Mutating a minibinder against an MmyB-like ligand binding domain

A proline, its rigid ring set between a serine and a histidine, sits in a loop of the site we are studying. The target is an MmyB-like transcription regulator ligand binding domain-containing protein from Rathayibacter, possibly just one domain of it. The binder has 65 residues and two helices.

Target sequence: MDDGPDVPREQGRPLPAPRTEQSAVLLDRHLRVLSATPLAQALSPHFREGADLARSTFLDVLDLQDLPCWRDAAEQVTALLSASLDRHHGDREFRSIVGDLSVSSPAFAAAWARDAPVRGSGSVRFLGTAVGTVPLDYRLARPPHDDERTLLLFEPADAAARRALERLAVTVREPPRSA

Starting binder: SGMSKKDRRFWYQAKLDHYIKNLPITKRLTKIEEKNGSPETAKELKDEVPVIKKNIKILKKLLAQ

Backbone model:
């Protein structure tokens, strides 16, 4: 089982807010978003429920503004897809997904050929959120006895990211009125 | 081939909805930070407004094709 991250012990504050304010995404074997916390959905349209994360990662031209951060995410998405294919090689849908992406995305074809292993954690910067750029660290977890699903968890990379994420969380609970 | 027109339009619409929802939020947060908060944060949020507006315009053009 994956170990949970070390939570910073003391920041001179009361106990943290309930877990329902965390950024979490649950993915099926094809990396489709089965569910995502409201905060995760506020971070990125990639995490809209029902979204096809594999396709959206490689076809979203607007996210290429921070190419090194996107490249790390794209490599991990590719690795996750490859690992899922290996566990489910009788599932013909993977041929369609890989074939479509290989034809439409040279970046996907290159990442697929690299065949990098899945990494359990990394970093990502969410551009264009309602509070600007939010740099987060992610972790991957697999529920016990579940070879299909992946849980993607995000935590703030630093104190500024934590404050930005808290501002974003407030907007999810109490969105501003349009006027 | 590669990626269907339906998949691309779904994605562009999702991003458009995201930015349309964010625009008034970013504007309000800018005003809050200008009045009661950090000048640096207020400037960062204020500078995001034209970026969000530009992205909305681009996505509307892509969806109109």
């Amino acid at each position: 089982m994956d170990d949970g991250p070390d939570v910073p012990r003391e920041q001179g504050r009361p106990l943290p807010a309930p877990r329902t304010e965390q950024s979490a995404v649950l993915l099926d074997r094809h990396l489709r978003v089965l569910s995502a916390t409201p905060l995760a959905q506020a971070l990125s349209p990639h995490f809209r429920e029902g979204a096809d994360l594999a396709r959206s990662t490689f076809l979203d031209v607007l996210d290429l503004q921070d190419l090194p951060c996107w490249r790390d995410a794209a490599e991990q998405v590719t690795a996750l897809l490859s690992a899922s294919l290996d566990r489910h090689h009788g599932d013909r849908e993977f041929r369609s997904i890989v074939g479509d992406l290989s034809v439409s995305s040279p970046a996907f074809a290159a990442a697929w050929a690299r065949d990098a292993p899945v990494r359990g954690s990394g970093s990502v910067r969410f551009l264009g959120t309602a509070v600007g750029t939010v740099p987060l660290d992610y972790r991957l977890a697999r529920p016990p006895h579940d070879d299909e699903r992946t849980l993607l968890l995000f935590e703030p990379a630093d104190a500024a990211a934590r404050r930005a994420l808290e501002r974003l969380a407030v907007t999810v609970r109490e969105p501003p009125r349009s006027a | 081939s590669g990626m269907s027109k339906k998949d691309r339009r779904f994605w562009y619409q999702a991003k458009l909805d995201h930015y349309i929802k964010n625009l008034p939020i970013t504007k309000r947060l800018t005003k809050i930070e200008e009045k009661n908060g950090s000048p640096e944060t207020a400037k960062e949020l204020k500078d995001e407004v034209p970026v969000i507006k530009k992205n909305i315009k681009i996505l509307k053009k892509l969806l109109a094709q």

All structures and outcomes here are computed, and none comes from a bench experiment.

At the start, the binder's first helix lies across the target's Pro45 and reaches the loop around Gly128, which the second helix also touches. Each step mutates the running best and is compared with it.

We begin with the binder's Ala14 to Val and Leu29 to His. Ala14 rests against the target's Arg48, and Leu29 against its Thr171. The variant's predicted grip is far looser than before, and we keep the starting design. No reliable pose emerges. Valine may be too bulky or histidine too polar, but the two effects cannot be separated.

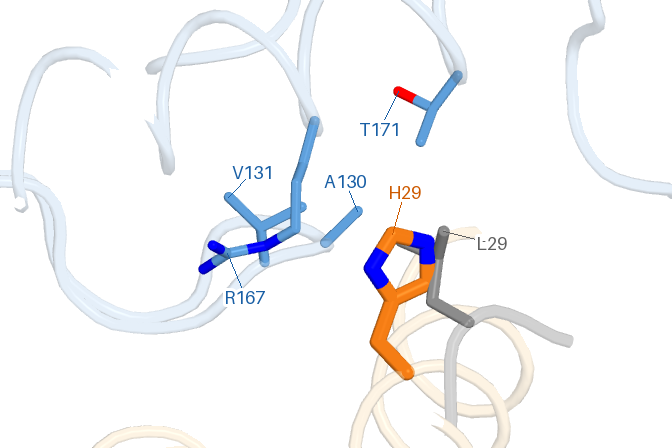
Leu29 to His near the target's Ala130 and Thr171, with the old side chain gray, the new one orange and target residues blue. The close-ups each come from a single predicted structure, whose polar contacts are dashed; the description keeps to bonds found in a majority of the models.

Next come Leu45 to Phe and Glu48 to Asp on the binder's second helix, where the old residues touch the target's Val131 and Gly132, respectively. In our computational screen, the pair is predicted to weaken binding greatly, and it is dropped. The binder cannot be placed with confidence, so we cannot tell whether the larger ring or the shorter acid is responsible.

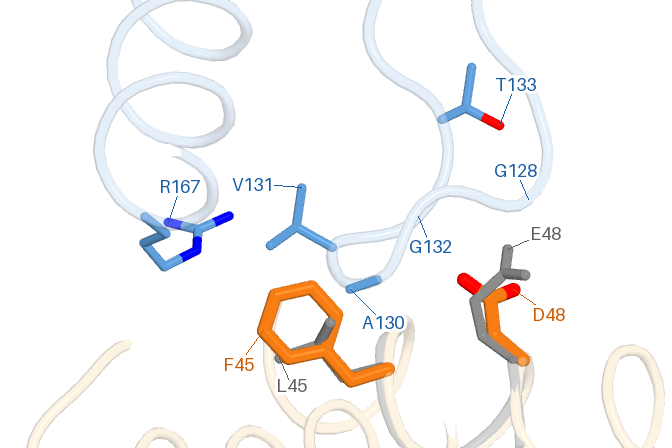
Leu45 to Phe and Glu48 to Asp, laid onto the earlier pose, by the target's Val131 and Gly132.

The binder's Lys15, which forms salt bridges with the target's Asp60 and Asp63, now changes to Tyr. Predicted affinity rises above the running best, and the mutation is carried forward. Tyr15 packs against the target's Pro45, His46, Leu59, Leu67 and Pro68 and hydrogen bonds to His46. Covering these rings and leucines is probably worth more than charge pairs, which must compete with water.

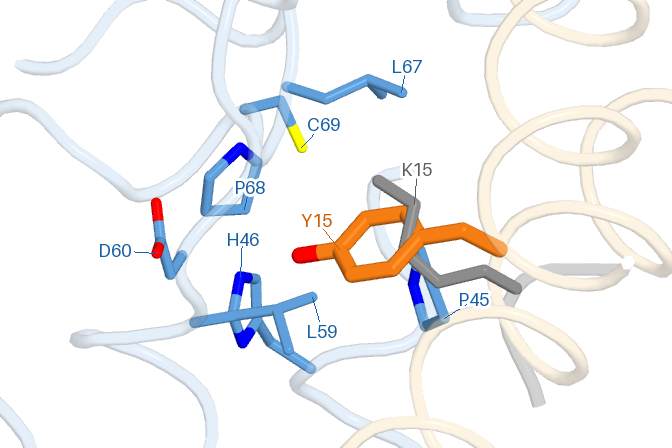
Lys15 to Tyr among the target's Pro45, His46, Asp60 and Leu67.

The following step is Leu29 to Ala alone, at the binder position touching the target's Thr171. This is expected to make the design bind much worse, so leucine stays. Alanine makes no lasting contact with the target. Leucine's bulk probably covers this edge of the interface or supports the binder's own fold.

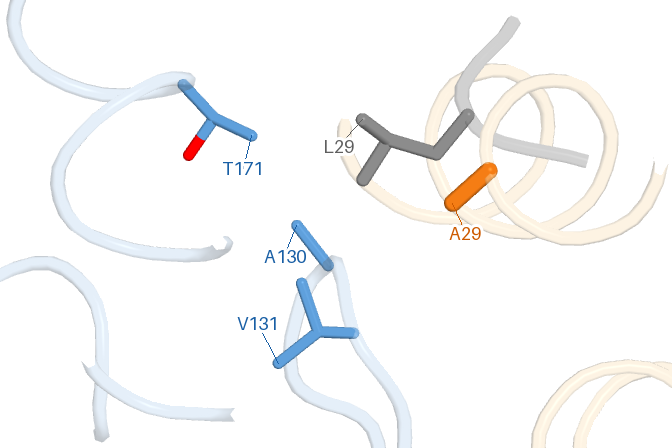
Leu29 to Ala beside the target's Val131 and Thr171.

Now the binder takes Leu45 to Glu and Lys54 to Leu. Leu45 lies against the target's Val131, while Lys54 has no regular partner there. The modelled grip is far looser, and both are discarded. No dependable pose is found. A charge beside valine is a plausible problem, though the Lys54 mutation could also contribute.

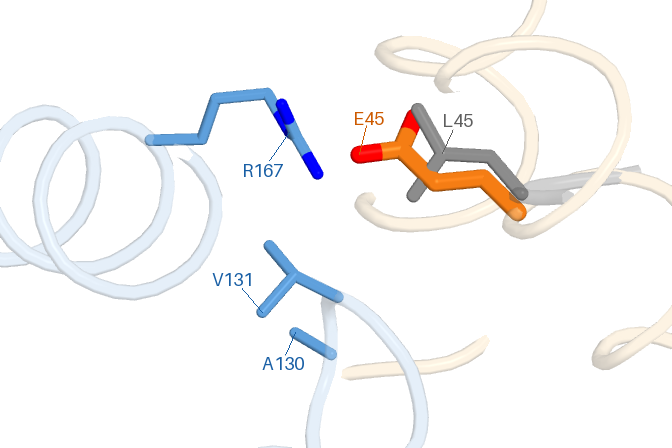
Leu45 to Glu, laid onto the earlier pose, near the target's Ala130 and Val131.

Phe10 to Leu and Tyr19 to Glu follow. The binder's Phe10 stays clear of the target, whereas Tyr19 meets its Leu67 and Gly128. The screen predicts much weaker binding, and the running best stands. The binder's placement is again uncertain. An acid would be a poor substitute for a ring against leucine and glycine, but this pair does not isolate that effect.

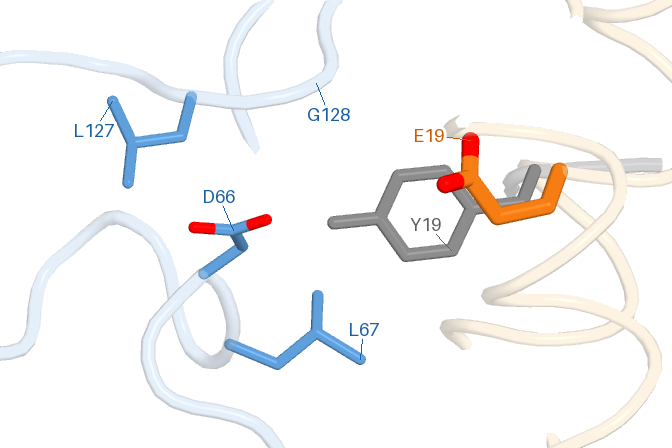
Tyr19 to Glu, laid onto the earlier pose, near the target's Leu67 and Gly128.

The next step combines Met3 to Tyr with Tyr12 to Arg. The binder's Met3 only grazes the target's Arg55, Asp100 and Ser104, and Tyr12 leans on its Val61. Computed affinity climbs above the running best, so both are kept. Tyr3 packs against the target's Arg55 and Leu59 and hydrogen bonds to the backbone of Arg55 and Ser56. Arg12 keeps the Val61 contact, bonds to that residue's backbone and forms a salt bridge with Asp63. Either mutation could account for the gain.

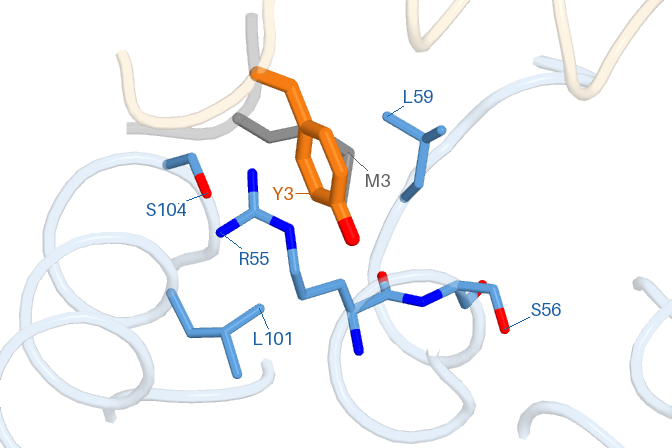
Met3 to Tyr by the target's Arg55, Ser56 and Leu59.

Then comes Arg8 to Lys, replacing a binder residue that hydrogen bonds to the backbone of the target's Asp60. The variant is expected to bind about the same, and arginine remains. Lys8 instead touches the target's Leu59 and pairs with Asp63, apparently an even trade.

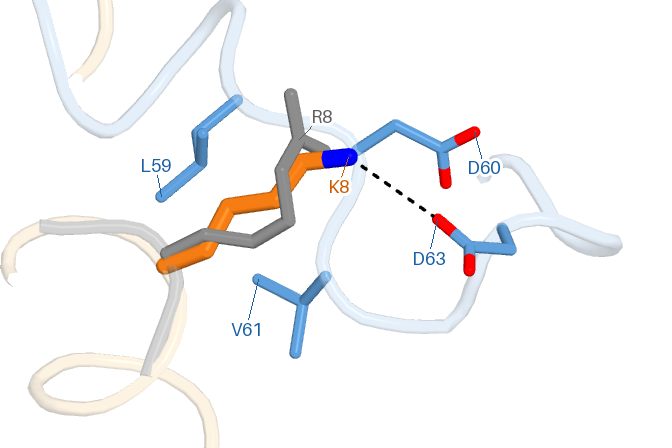
Arg8 to Lys near the target's Leu59, Asp60 and Asp63.

Arg12 to Gln alters the binder side chain that engages the target's Val61 and Asp63. The predicted grip is about as tight as before, and we keep Arg12. Glutamine retains the Val61 packing without the hydrogen bond or salt bridge, suggesting that those polar contacts add little.

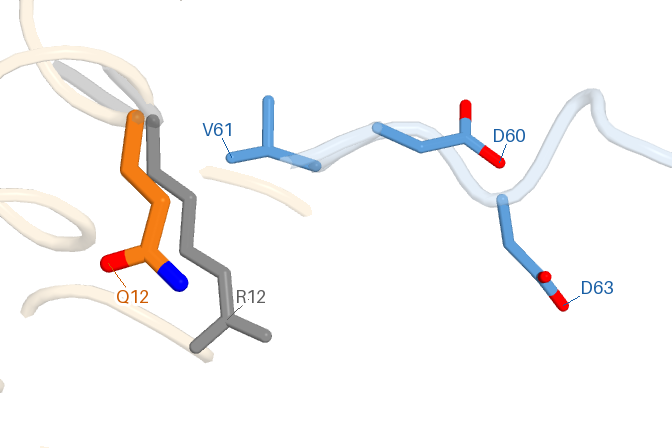
Arg12 to Gln beside the target's Val61 and Asp63.

Next is Tyr19 to Leu, where the binder's ring rests on the target's Gly128. Our screen predicts a large loss of binding, so tyrosine stays. Leucine still touches Gly128, but the binder's Tyr3, Trp11 and Tyr15 lose contacts with the target's Arg55 backbone, Leu59 and His46, respectively. A flat ring against glycine may help seat the whole helix, which would also fit the earlier glutamate result.

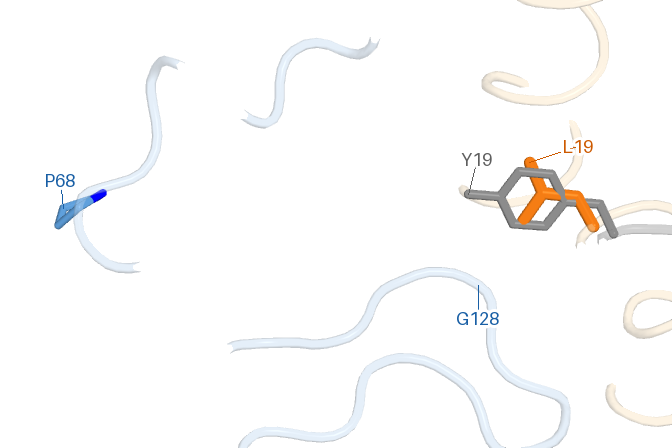
Tyr19 to Leu near the target's Pro68 and Gly128.

Tyr15 to Ala now comes with Leu59 to Met. The binder's Tyr15 covers the target's Pro45, His46, Leu67 and Pro68, and the binder's own Leu59 meets the target's Leu62. Predicted affinity sinks far below the running best, and neither is kept. Ala15 reaches only Pro45, and Met59 merely brushes the target's Leu64. The pose shifts, moving the binder's Trp11 off Pro45 and His46. Losing the ring is a likely cause, but the methionine may share in it.

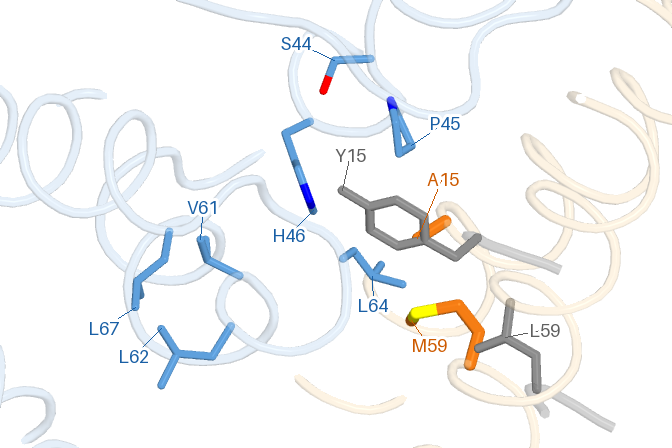
Tyr15 to Ala and Leu59 to Met, with the target's Pro45, His46, Leu62 and Leu64.

In the next step the binder's Leu59, still against the target's Leu62, changes alone to Tyr. This is predicted to make it bind much worse, so leucine is retained. Tyr59 finds no stable partner, and the binder's Tyr3, Trp11 and Tyr15 all lose contacts. The leucine pairing seems to need a compact nonpolar side chain.

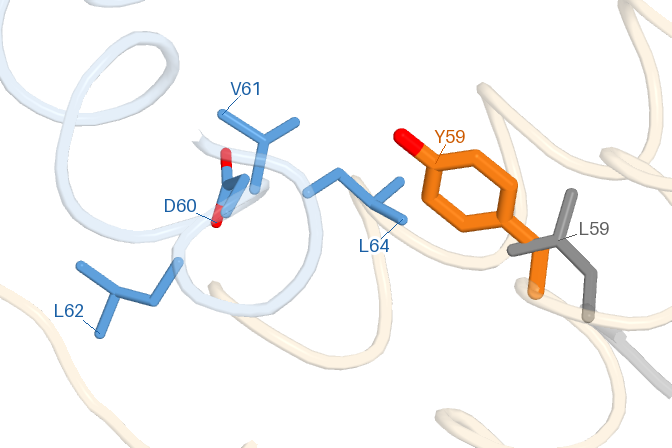
The binder's Leu59 to Tyr near the target's Leu62 and Leu64.

His18 to Phe and Val51 to Phe arrive together. The binder's His18 touches the target's Pro45, while Val51 makes no consistent contact. The modelled grip is tighter than before, and both go forward. Phe18 spreads over the target's Ala42 through Pro45 and reaches Thr129, while Phe51 packs against Leu127 and Gly128. The binder's Glu48 also gains hydrogen bonds to the target's Thr133. The rings probably fill spare space against the loops, though neither can be credited alone.

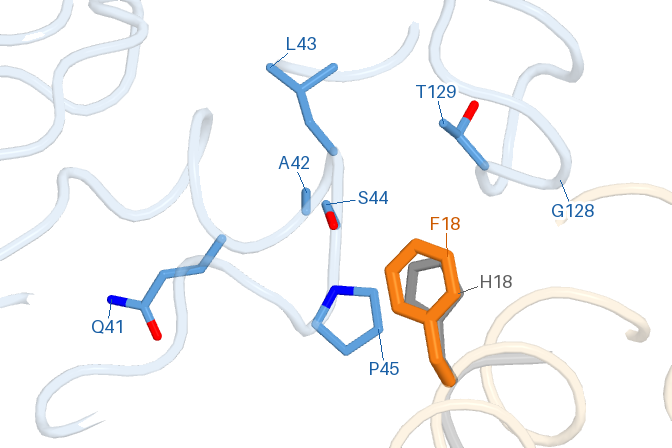
His18 to Phe beside the target's Ala42, Leu43, Ser44, Pro45 and Thr129.

Now we try Arg12 to His and Asn55 to His. The binder's Arg12 packs and hydrogen bonds at the target's Val61, and Asn55 bonds to the target's Gln65. The screen predicts weaker binding, and the pair is set aside. Neither histidine holds a contact with the target, so either loss could explain the decline.

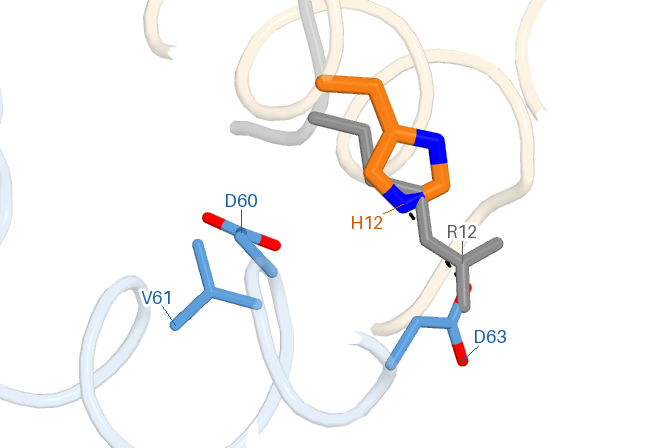
Arg12 to His near the target's Val61 and Asp63.

Arg12 to Ile revisits the same binder position and its contacts with the target's Val61. Predicted affinity stays roughly level with the running best, which is unchanged. Isoleucine packs against Val61 with no hydrogen bond. Taken with the glutamine result, this suggests that touching Val61 matters more than charge.

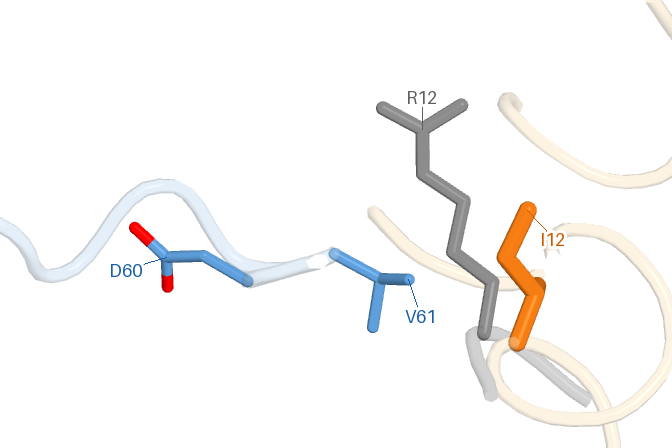
Arg12 to Ile beside the target's Asp60 and Val61.

Next is Glu48 to Asn. The binder's glutamate lies against the target's Gly132 and hydrogen bonds to the side chain and backbone of Thr133. The mutation is expected to make the design bind better, and it is adopted. Asn48 keeps Gly132 and bonds to the backbone of Thr129, while the binder's Glu44 takes over the Thr133 backbone. An amide can donate a hydrogen bond to a backbone carbonyl, which neither glutamate nor aspartate normally can, and that may explain the gain.

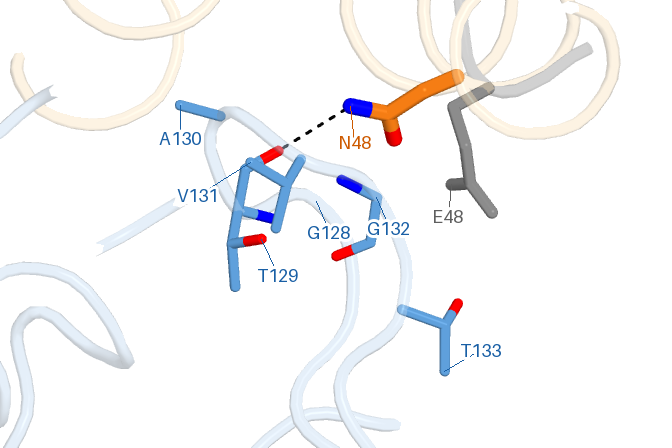
Glu48 to Asn along the target's Thr129, Gly132 and Thr133.

Asn22 to Gln lengthens a binder side chain that hydrogen bonds to the backbone of the target's Gly128 and packs against Thr129 and Ala130. The predicted grip is far looser, so asparagine stays. Gln22 bonds to the Ala130 backbone instead, and the binder's Glu44 and Ile52 lose their hold on the same loop. The extra carbon probably carries the amide past its partner.

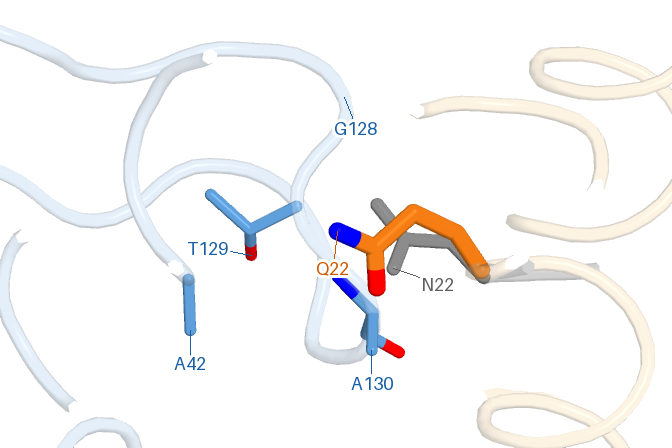
Asn22 to Gln by the target's Gly128, Thr129 and Ala130.

Asn22 to His, at that same contact with the target's Gly128, comes with Arg28 to Asn, at a binder position with no lasting target contact. The screen predicts much weaker binding, and both are dropped. Asn28 stays clear of the target. His22, like glutamine, bonds to Ala130 in place of Gly128, and Glu44 and Ile52 again let go. The repeated pattern points to position 22, although Asn28 may contribute.

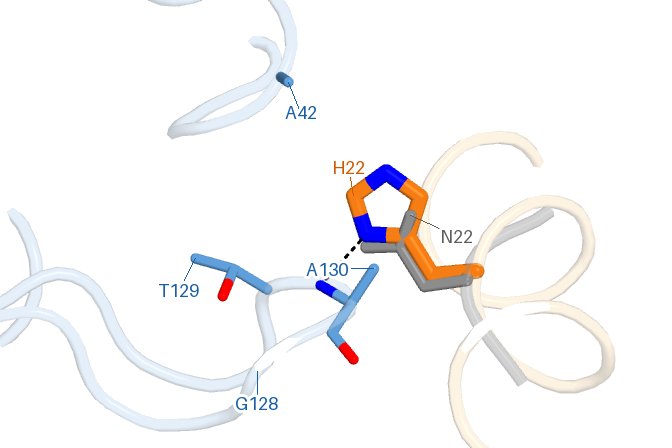
Asn22 to His by the target's Gly128, Thr129 and Ala130.

The best design overall carries Met3 to Tyr, Tyr12 to Arg, Lys15 to Tyr, His18 to Phe, Glu48 to Asn and Val51 to Phe. It is predicted to bind far better than the start, with a confidently modelled interface.

Final binder: SGYSKKDRRFWRQAYLDFYIKNLPITKRLTKIEEKNGSPETAKELKDNVPFIKKNIKILKKLLAQ

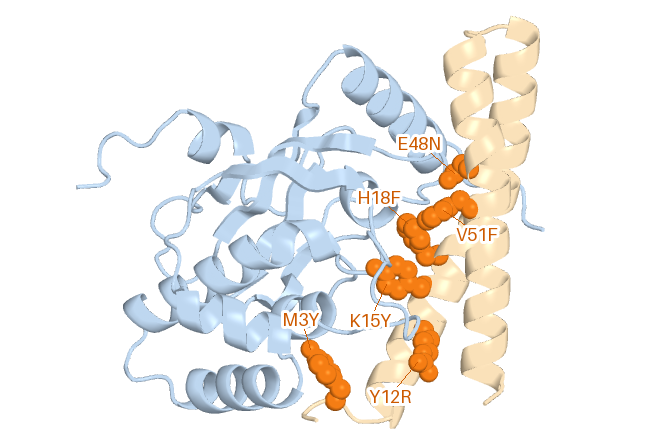
The final complex, with the target pale blue, the binder pale orange and side chains that differ from the start as orange spheres.

For this target, the predictions favor aromatic rings around its Pro45 and His46, supplied by the binder's Trp11, Tyr15 and Phe18. Along the target's loop from Leu127 to Thr133, they favor rings at binder positions 19 and 51 against Gly128, and short amides at 22 and 48 that bond to the backbone. Leucine is preferred at binder positions 29 and 59, and probably at 45. Tyr3 fits by the target's Arg55, while position 12 accepts several side chains that reach Val61. The support for Tyr3, Phe18 and Phe51 comes only from paired mutations.

The predictions argue against enlarging the binder's Asn22, shrinking Leu29, removing the ring at 15 or 19, or putting tyrosine at 59. More tentatively, they discourage acids at 19 and 45. Salt bridges to the target's Asp60 and Asp63 appear dispensable, and close packing with well-placed backbone hydrogen bonds seems to count for more.